Our target is an RNA polymerase sigma-70 factor from Sphingobacteriaceae: MQEISNDHLKRLWDQVCLHDDLKSFELLFYQLNRNLLIFCDTIIHNEAAAEELVSDLFVHVWNNRATLTHVLTPRSYLYGAVKNKSLNYLKQFSHLQLQVDLSDNVTVMDSTDPNTLLERKEFFAKIDSIIARLPTQTLLVFRLVKEDGMKYNEVAKLLHISPRTVQTHMRIAFQKISGLLKSFVDRDKARLSNKFYTLAGLISLFF

And we start from this 66-residue minibinder: MNFDDLNDDDQDELGLAEYQYMDATEGVLFKYVLGPDPQAAKDNLAAKRDRFIEVYDRLAAYYAAQ

Predicted starting complex, target first:
Amino acid sequence: MQEISNDHLKRLWDQVCLHDDLKSFELLFYQLNRNLLIFCDTIIHNEAAAEELVSDLFVHVWNNRATLTHVLTPRSYLYGAVKNKSLNYLKQFSHLQLQVDLSDNVTVMDSTDPNTLLERKEFFAKIDSIIARLPTQTLLVFRLVKEDGMKYNEVAKLLHISPRTVQTHMRIAFQKISGLLKSFVDRDKARLSNKFYTLAGLISLFF
Amino acid sequence: MNFDDLNDDDQDELGLAEYQYMDATEGVLFKYVLGPDPQAAKDNLAAKRDRFIEVYDRLAAYYAAQ
């Protein structure tokens, strides 16, 4: 899926900041709100708080647009602002011991096509579980590159890490996905089709 | 070749090629599970592997000659 370009976002930003263009502000919100919410919730694990933080950010942008004309890269600015708000939110609760297990081990099974459907549903549930349990920075990097289409150097700047660290996080994410698939095949050999065994062999060749 | 020594554009190009290769590996896994045509997914994986190798070798040669 093709993301809106940084140049297009900059044009909308300039219409908002220089011309008070409410339509451009609405388009800016439409283009970025969902991804900013996902980014925030990945950090703070609280959808309601994420909605509030991102909403407050857009209100802030509109109210202070005259002082924001200097921003050259609006995507990076907005993601940086959300990151800072998210970290400040977590700082408020840094003294609390929150045990959050993001694994989802329960799936509703549809047995209409018994072995093939069950294997596919278990497979996807396990993939989602491993992605959710990636270390927070690895998950953030993975989502920014894969879901938001950000370049390695853009992610590096946003997260204050090196592009090499971005590369390493991407490798770690895909290695954990590959490791899970091998583990899933090994544990459930009696339940898995020959296709899974062939695929595990392919993964080994590429990792 | 050291990834850190590449300029920003070359880091982005090599990173994209490597990412697309790793992502194509995930695509093969999902096509084996969900799709009727695993050969198309295997062909895409081979193409992304070849592209990554091509980009890596080109950049390695360029930076070795500097």
């Amino acid at each position: 899926m093709q993301e809106i370009s940084n140049d297009h976002l900059k044009r909308l930003w300039d219409q908002v900041c220089l011309h008070d263009d409410l339509k451009s502000f609405e388009l800016l919100f439409y283009q970025l709100n969902r991804n900013l919410l996902i980014f925030c919730d990945t950090i703070i694990h609280n959808e309601a708080a994420a909605e509030e933080l991102v909403s407050d950010l857009f209100v802030h942008v509109w109210n202070n647009r005259a002082t924001l004309t200097h921003v050259l890269t609006p995507r990076s600015y907005l993601y940086g602002a959300v990151k800072n708000k998210s970290l400040n939110y977590l700082k408020q609760f840094s003294h609390l011991q929150l045990q959050v297990d993001l694994s989802d081990n329960v799936t509703v099974m549809d047995s209409t096509d018994p072995n093939t459907l069950l294997e596919r549903k278990e497979f996807f549930a396990k993939i989602d579980s491993i992605i959710a349990r990636l270390p927070t920075q690895t998950l953030l990097v993975f989502r920014l590159v894969k879901e938001d289409g950000m370049k390695y150097n853009e992610v590096a700047k946003l997260l204050h890490i090196s592009p090499r660290t971005v590369q390493t996080h991407m490798r770690i994410a895909f290695q954990k996905i590959s490791g899970l698939l091998k583990s899933f095949v090994d544990r459930d050999k009696a339940r898995l089709s020959n296709k899974f065994y062939t695929l595990a062999g392919l993964i080994s060749l590429f990792f | 070749m050291n990834f850190d020594d590449l300029n920003d554009d070359d880091q982005d190009e090599l990173g994209l090629a490597e990412y697309q290769y790793m992502d194509a590996t995930e695509g093969v896994l999902f096509k084996y599970v969900l799709g009727p045509d695993p050969q198309a997914a295997k062909d895409n994986l081979a193409a992304k592997r070849d592209r990554f190798i091509e980009v890596y070798d080109r950049l390695a040669a360029y930076y070795a000659a500097q």

The site is a long, mostly helical surface, and the binder lays its first helix along it. At one end the target offers polar side chains, including Asn153, Arg164 and Gln167. The surface then runs past Phe174 into a hydrophobic stretch around Phe123, Leu181 and Leu199, with Arg120 at its edge. All the structures and binding changes here are computed by a model, and none is measured. We make each variant from the running best, which for now is the starting design.

Take D8A. The binder's Asp8, in the first helix, rests against the target's Asn153 and hydrogen bonds to it through the backbone. Carrying D8A, the binder is predicted to bind worse than the running best. There is no reliable pose to inspect, but alanine may be too small to preserve the side-chain contact.

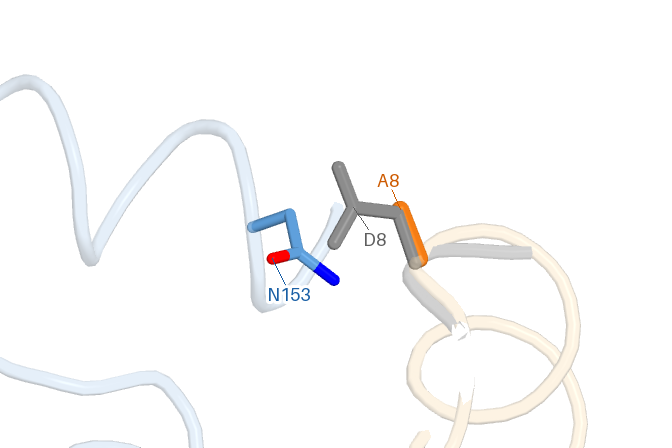
D8A is laid onto the earlier design's pose, with the old side chain gray, the new one orange and the target's Asn153 blue. These views use one predicted model apiece and draw its polar contacts as dashes; the description keeps to bonds found in a majority of the models.

Further along the helix, E18Q replaces a glutamate that hydrogen bonds to the target's Gln167 and lies against Arg171, forming a salt bridge. With E18Q, computed binding comes out weaker than for the running best. The variant's placement is uncertain. Glutamine keeps roughly the same shape, so the lost charge is the likely cause.

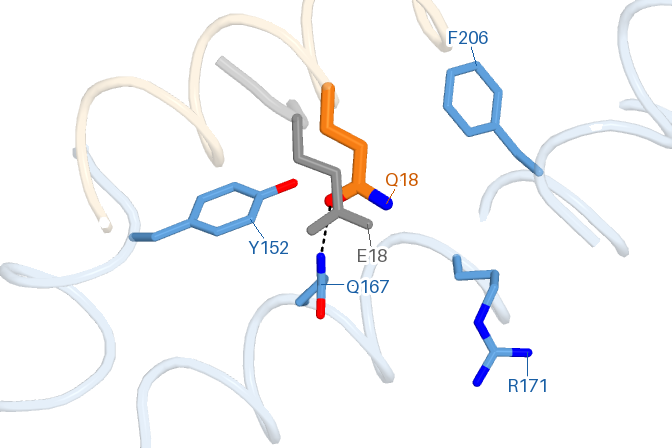
E18Q is shown with the target's Tyr152, Gln167, Arg171 and Phe206.

L29I takes us to the hydrophobic stretch, where the binder's Leu29 touches the target's Leu181, Leu199 and Ile203. For this variant, predicted affinity falls relative to the running best. We have no dependable new contacts, though branching closer to the backbone could spoil the fit.

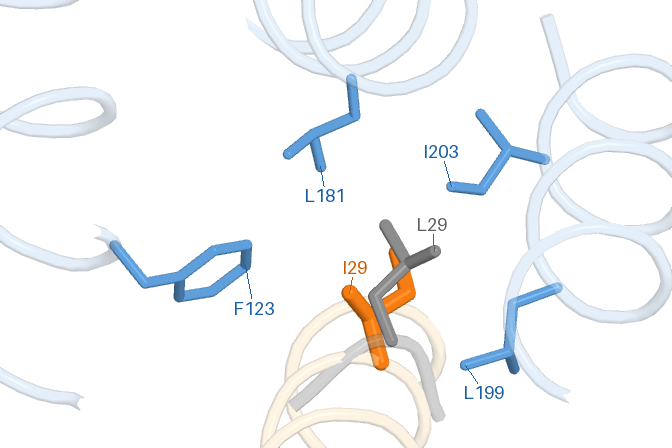
L29I appears among the target's Phe123, Leu181, Leu199 and Ile203.

E18H returns to Glu18, the partner of the target's Gln167 and Arg171. The prediction is that this is likely a poorer binder than the running best. No clear pose emerges. Histidine is mostly neutral, so both substitutions here suggest that the arginine prefers a negative partner.

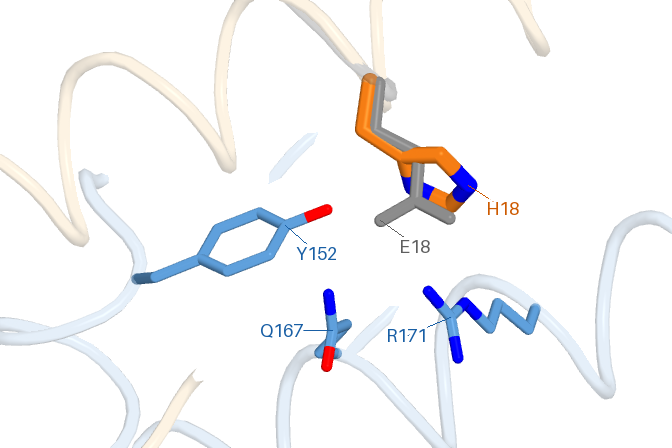
E18H is laid onto the earlier design's pose beside the target's Tyr152, Gln167 and Arg171.

Now consider D12L, also in the first helix. Asp12 touches the target's Lys151 and hydrogen bonds to both the backbone and side chain of Asn153. For the binder carrying D12L, modelled association is disfavored relative to the running best. The geometry is unresolved, but a leucine side chain cannot make hydrogen bonds, which probably matters in so polar a spot.

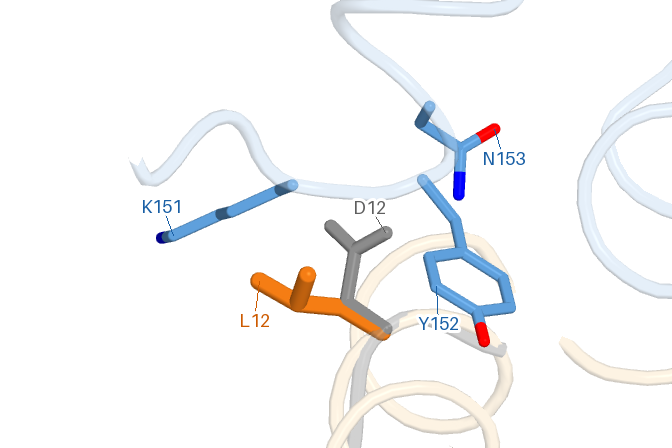
D12L is laid onto the earlier design's pose near the target's Lys151, Tyr152 and Asn153.

F30I lies toward the other end of the helix, where Phe30 sits against the target's Phe123, Phe124 and Ile127. Carrying F30I, the binder is expected to bind better than the running best. Ile30 touches the target's Leu181 instead. Elsewhere, the binder's Glu18 and Phe52 reach the target's Phe206 and Leu29 reaches its Ser178, while Val33 leaves its Phe196. The smaller side chain may let the whole binder settle differently. We carry F30I forward.

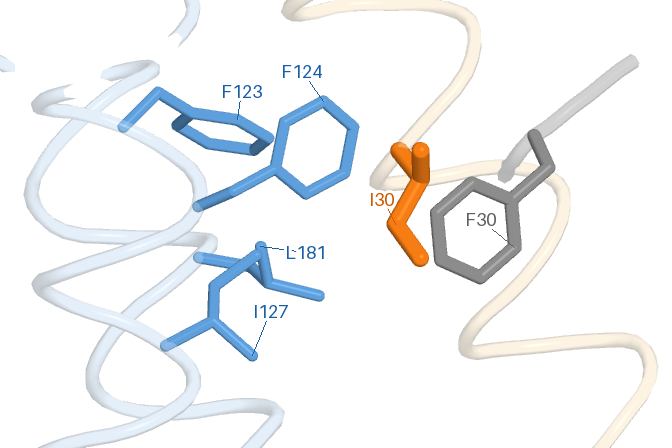
F30I is shown with the target's Phe123, Phe124, Ile127 and Leu181.

In the middle of the helix, D23V replaces an aspartate that forms a salt bridge with the target's Lys146 and touches Phe174. With D23V, predicted binding comes out far weaker than for the running best. The model cannot place this variant reliably, but valine would plausibly leave the lysine without a countercharge.

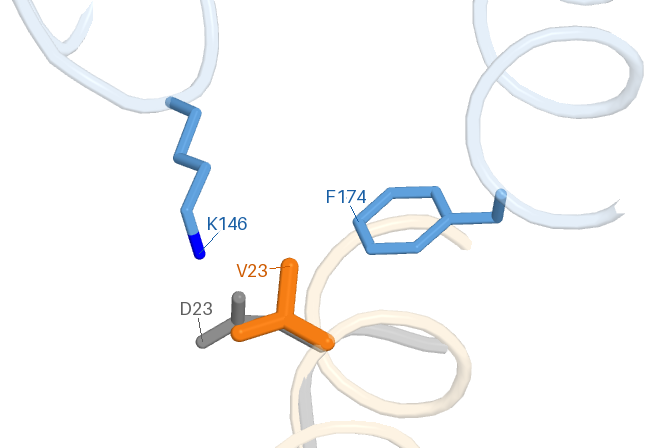
D23V is laid onto the earlier design's pose beside the target's Lys146 and Phe174.

F3T moves us into the binder's opening loop, where Phe3 lies across the target's Pro163, Arg164 and Gln167. For the F3T variant, computed affinity falls far below that of the running best. Its contacts are uncertain, though a small polar threonine presumably cannot cover the surface that the ring does.

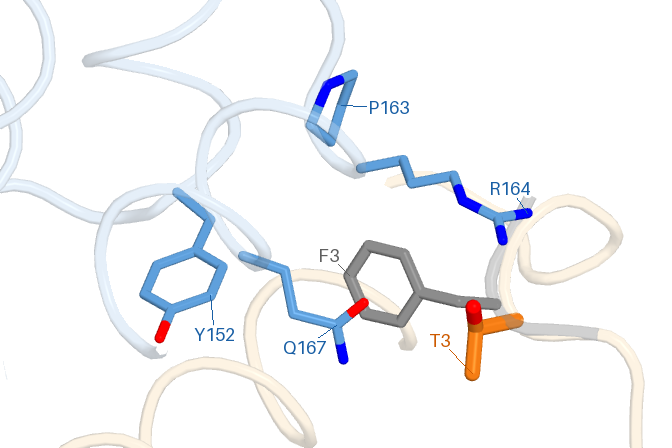
F3T is laid onto the earlier design's pose near the target's Tyr152, Pro163, Arg164 and Gln167.

Back in the first helix, we have E26V. In the running best, Glu26 leans on the target's Phe174 and Ile177. This substitution is predicted to give a much better binder than the running best. Val26 keeps both contacts and adds the target's Leu181. The binder's Ile30 now also reaches the target's Phe123, Phe124 and Ile127, although Glu18 loses its contact with Phe206. A compact nonpolar side chain probably spares the cost of stripping water from a charge and lets the helix sit closer. We keep E26V alongside F30I.

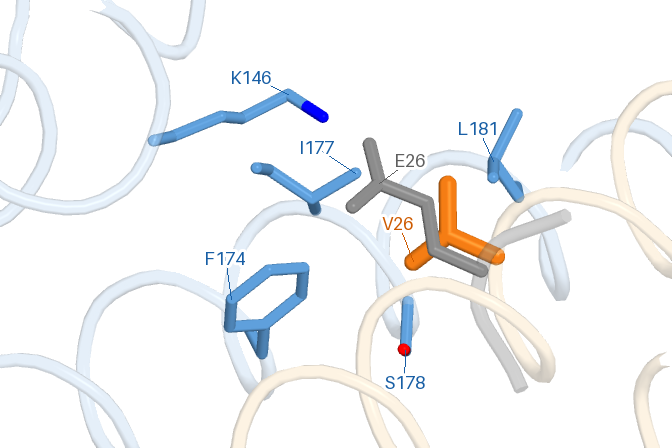
E26V appears with the target's Lys146, Phe174, Ile177, Ser178 and Leu181.

One turn along, L29F replaces the leucine that now contacts the target's Ser178, Leu181, Leu199 and Ile203. For the binder carrying L29F, predicted association is less favorable than for the running best. The ring trades Ser178 and Ile203 for the target's Phe123 and Phe196. Meanwhile, the binder's Ile30 loses the target's Ile127 and Leu181, and Val33 loses its contact with Phe123. The extra bulk seems to displace its neighbours, and together with L29I this suggests that leucine's particular shape matters.

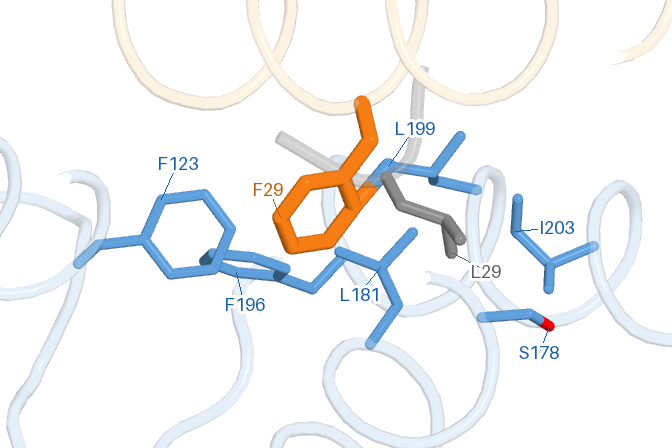
L29F is shown among the target's Phe123, Ser178, Leu181, Phe196, Leu199 and Ile203.

What about Y19E? Tyr19, midway along the helix, nestles against the target's Val145, Lys146, Met170 and Phe174. Carrying Y19E, the binder is modelled as binding far worse than the running best. There is no trustworthy pose, but the likely problem is a charge replacing a broad ring in largely nonpolar surroundings, even with a lysine nearby.

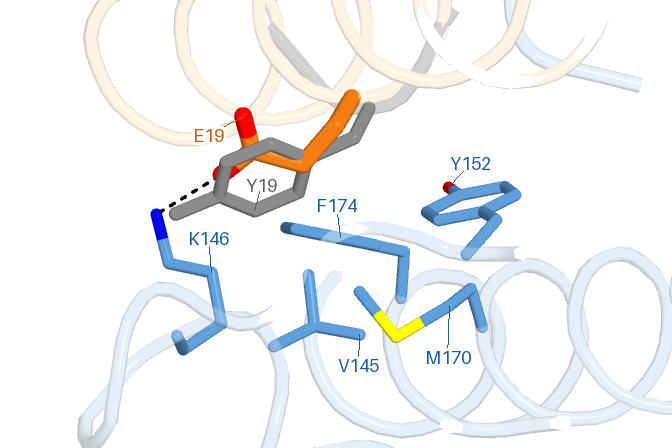
Y19E appears with the target's Val145, Lys146, Tyr152, Met170 and Phe174.

Two residues on, Y21F removes the hydroxyl from a tyrosine that only grazes the target's Phe206. With Y21F, computed binding comes out about equal to the running best. Phe21 has no consistent contact with the target, and the binder's Tyr32 slips off the target's Leu199. The hydroxyl appears to contribute little, and we stay with tyrosine.

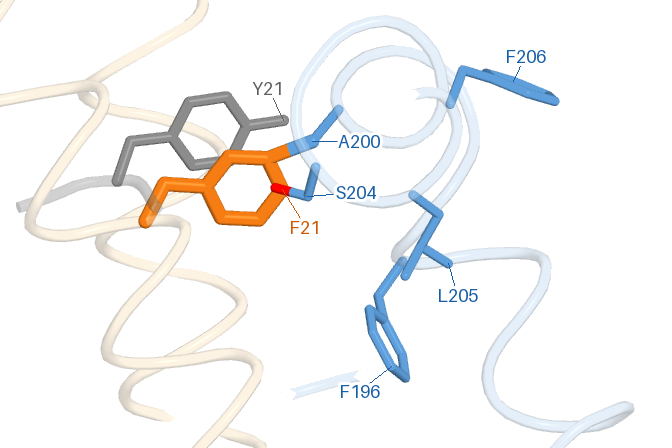
Y21F is shown with the target's Phe196, Ala200, Ser204, Leu205 and Phe206.

P36D sits in the loop after the first helix, where Pro36 just brushes the target's Arg120. The model makes this a likely better binder than the running best. Asp36 forms a salt bridge with that arginine, and since the other contacts hold steady, the new charge pair is the simplest explanation. P36D joins F30I and E26V.

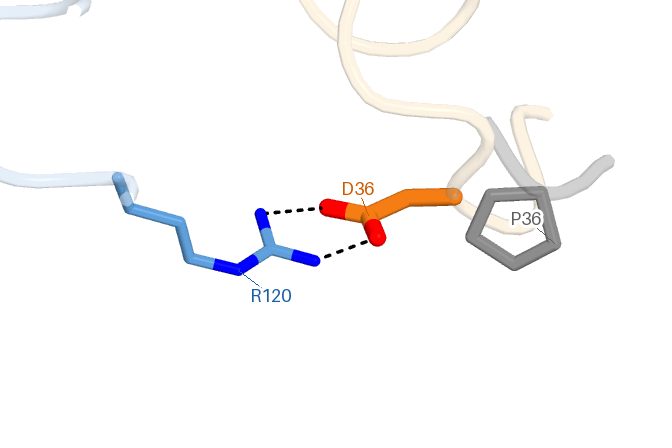
P36D appears beside the target's Arg120.

On this background we revisit D8A, with Asp8 still resting on the target's Asn153 and bonded to it through the backbone. For the binder carrying D8A, computed association is disfavored relative to the running best. Ala8 keeps the backbone hydrogen bond but loses the packing, which supports the idea that the side chain itself contributes on both backgrounds.

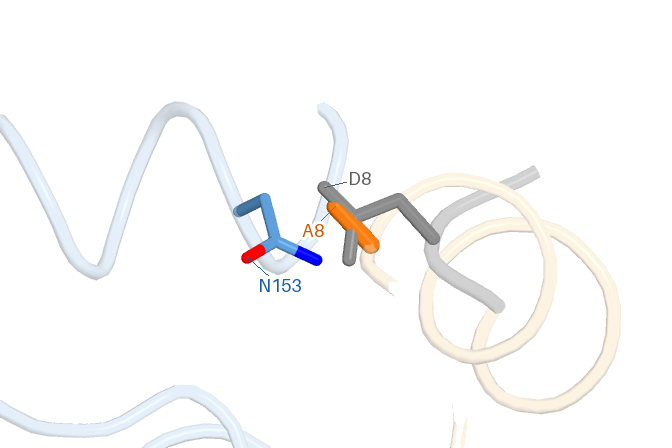
D8A is shown beside the target's Asn153.

In the opening loop, D4Y replaces an aspartate that lies against the target's Arg164 and forms a salt bridge with it. Carrying D4Y, the binder is predicted to bind far worse than the running best. Tyr4 still touches the arginine, but the salt bridge is gone. The binder's Gln11 loses its hydrogen bond to the target's Asn153, and Met22 parts from the target's Met170. New contacts from the binder's Thr25 and Val26 around the target's Phe206 apparently cannot compensate.

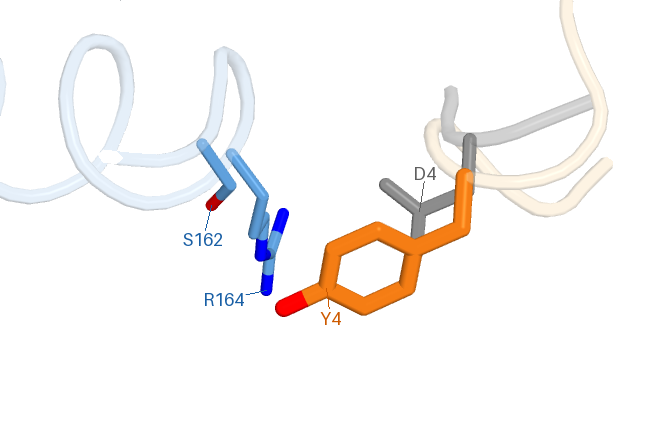
D4Y appears with the target's Ser162 and Arg164.

D4L puts leucine in place of that same partner of the target's Arg164. With D4L, predicted binding comes out weaker than for the running best. Leu4 touches the arginine without pairing with its charge, and the binder's Met22 loses the target's Phe206. Both substitutions point to the salt bridge, and tyrosine's bulk may explain its larger penalty.

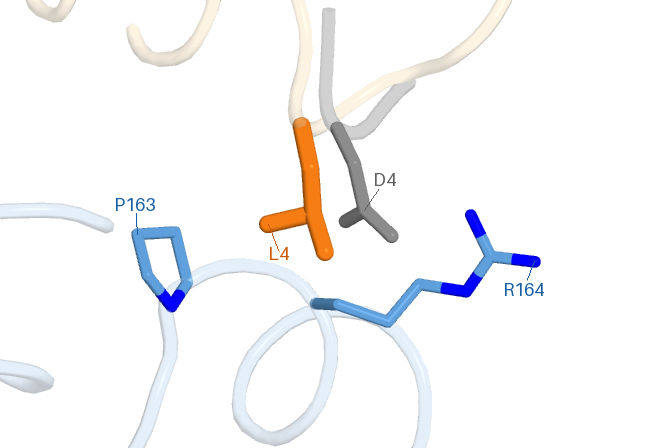
D4L is shown with the target's Pro163 and Arg164.

Next door, F3A removes the ring that covers the target's Pro163, Arg164 and Gln167. For the F3A variant, modelled affinity falls steeply relative to the running best. Ala3 scarcely reaches Gln167, and hydrogen bonds disappear from the binder's Gln11 to the target's Asn153, and from its Asp12 and Gly15 to the target's Tyr152. The binder's Glu18 and Val33 gain some packing. Taken with F3T, this suggests that the ring holds the polar end of the interface in position.

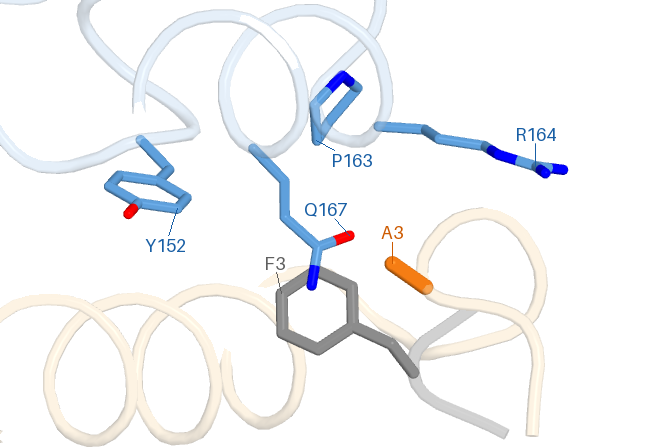
F3A appears with the target's Tyr152, Pro163, Arg164 and Gln167.

The best design overall carries E26V/F30I/P36D and is predicted to bind far better than the start, with a confidently modelled interface: MNFDDLNDDDQDELGLAEYQYMDATVGVLIKYVLGDDPQAAKDNLAAKRDRFIEVYDRLAAYYAAQ

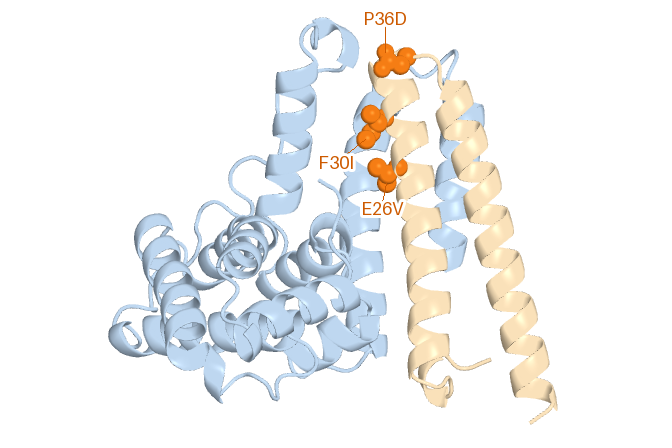
The whole final complex has the target in pale blue and the binder in pale orange, with the E26V/F30I/P36D side chains as orange spheres.

So what does this target want from a binder? The predictions favor aromatic rings at binder positions 3 and 19, over the target's Pro163 and beside its Met170 and Phe174. Along the hydrophobic stretch they favor aliphatic side chains of modest size, namely Val26, Leu29 and Ile30. They also favor acids facing the target's positive charges: the binder's Asp4, Glu18, Asp23 and Asp36 pair with Arg164, Arg171, Lys146 and Arg120, respectively. Around the target's Asn153, they favor keeping Asp8 and Asp12.

The same predictions argue against neutralizing those acids, shrinking the ring at position 3, putting glutamate at 19 or 26, or placing phenylalanine at 29 or 30. And at position 29, where even isoleucine is disfavored, they call for a side chain that matches the surface in shape as well as in chemistry.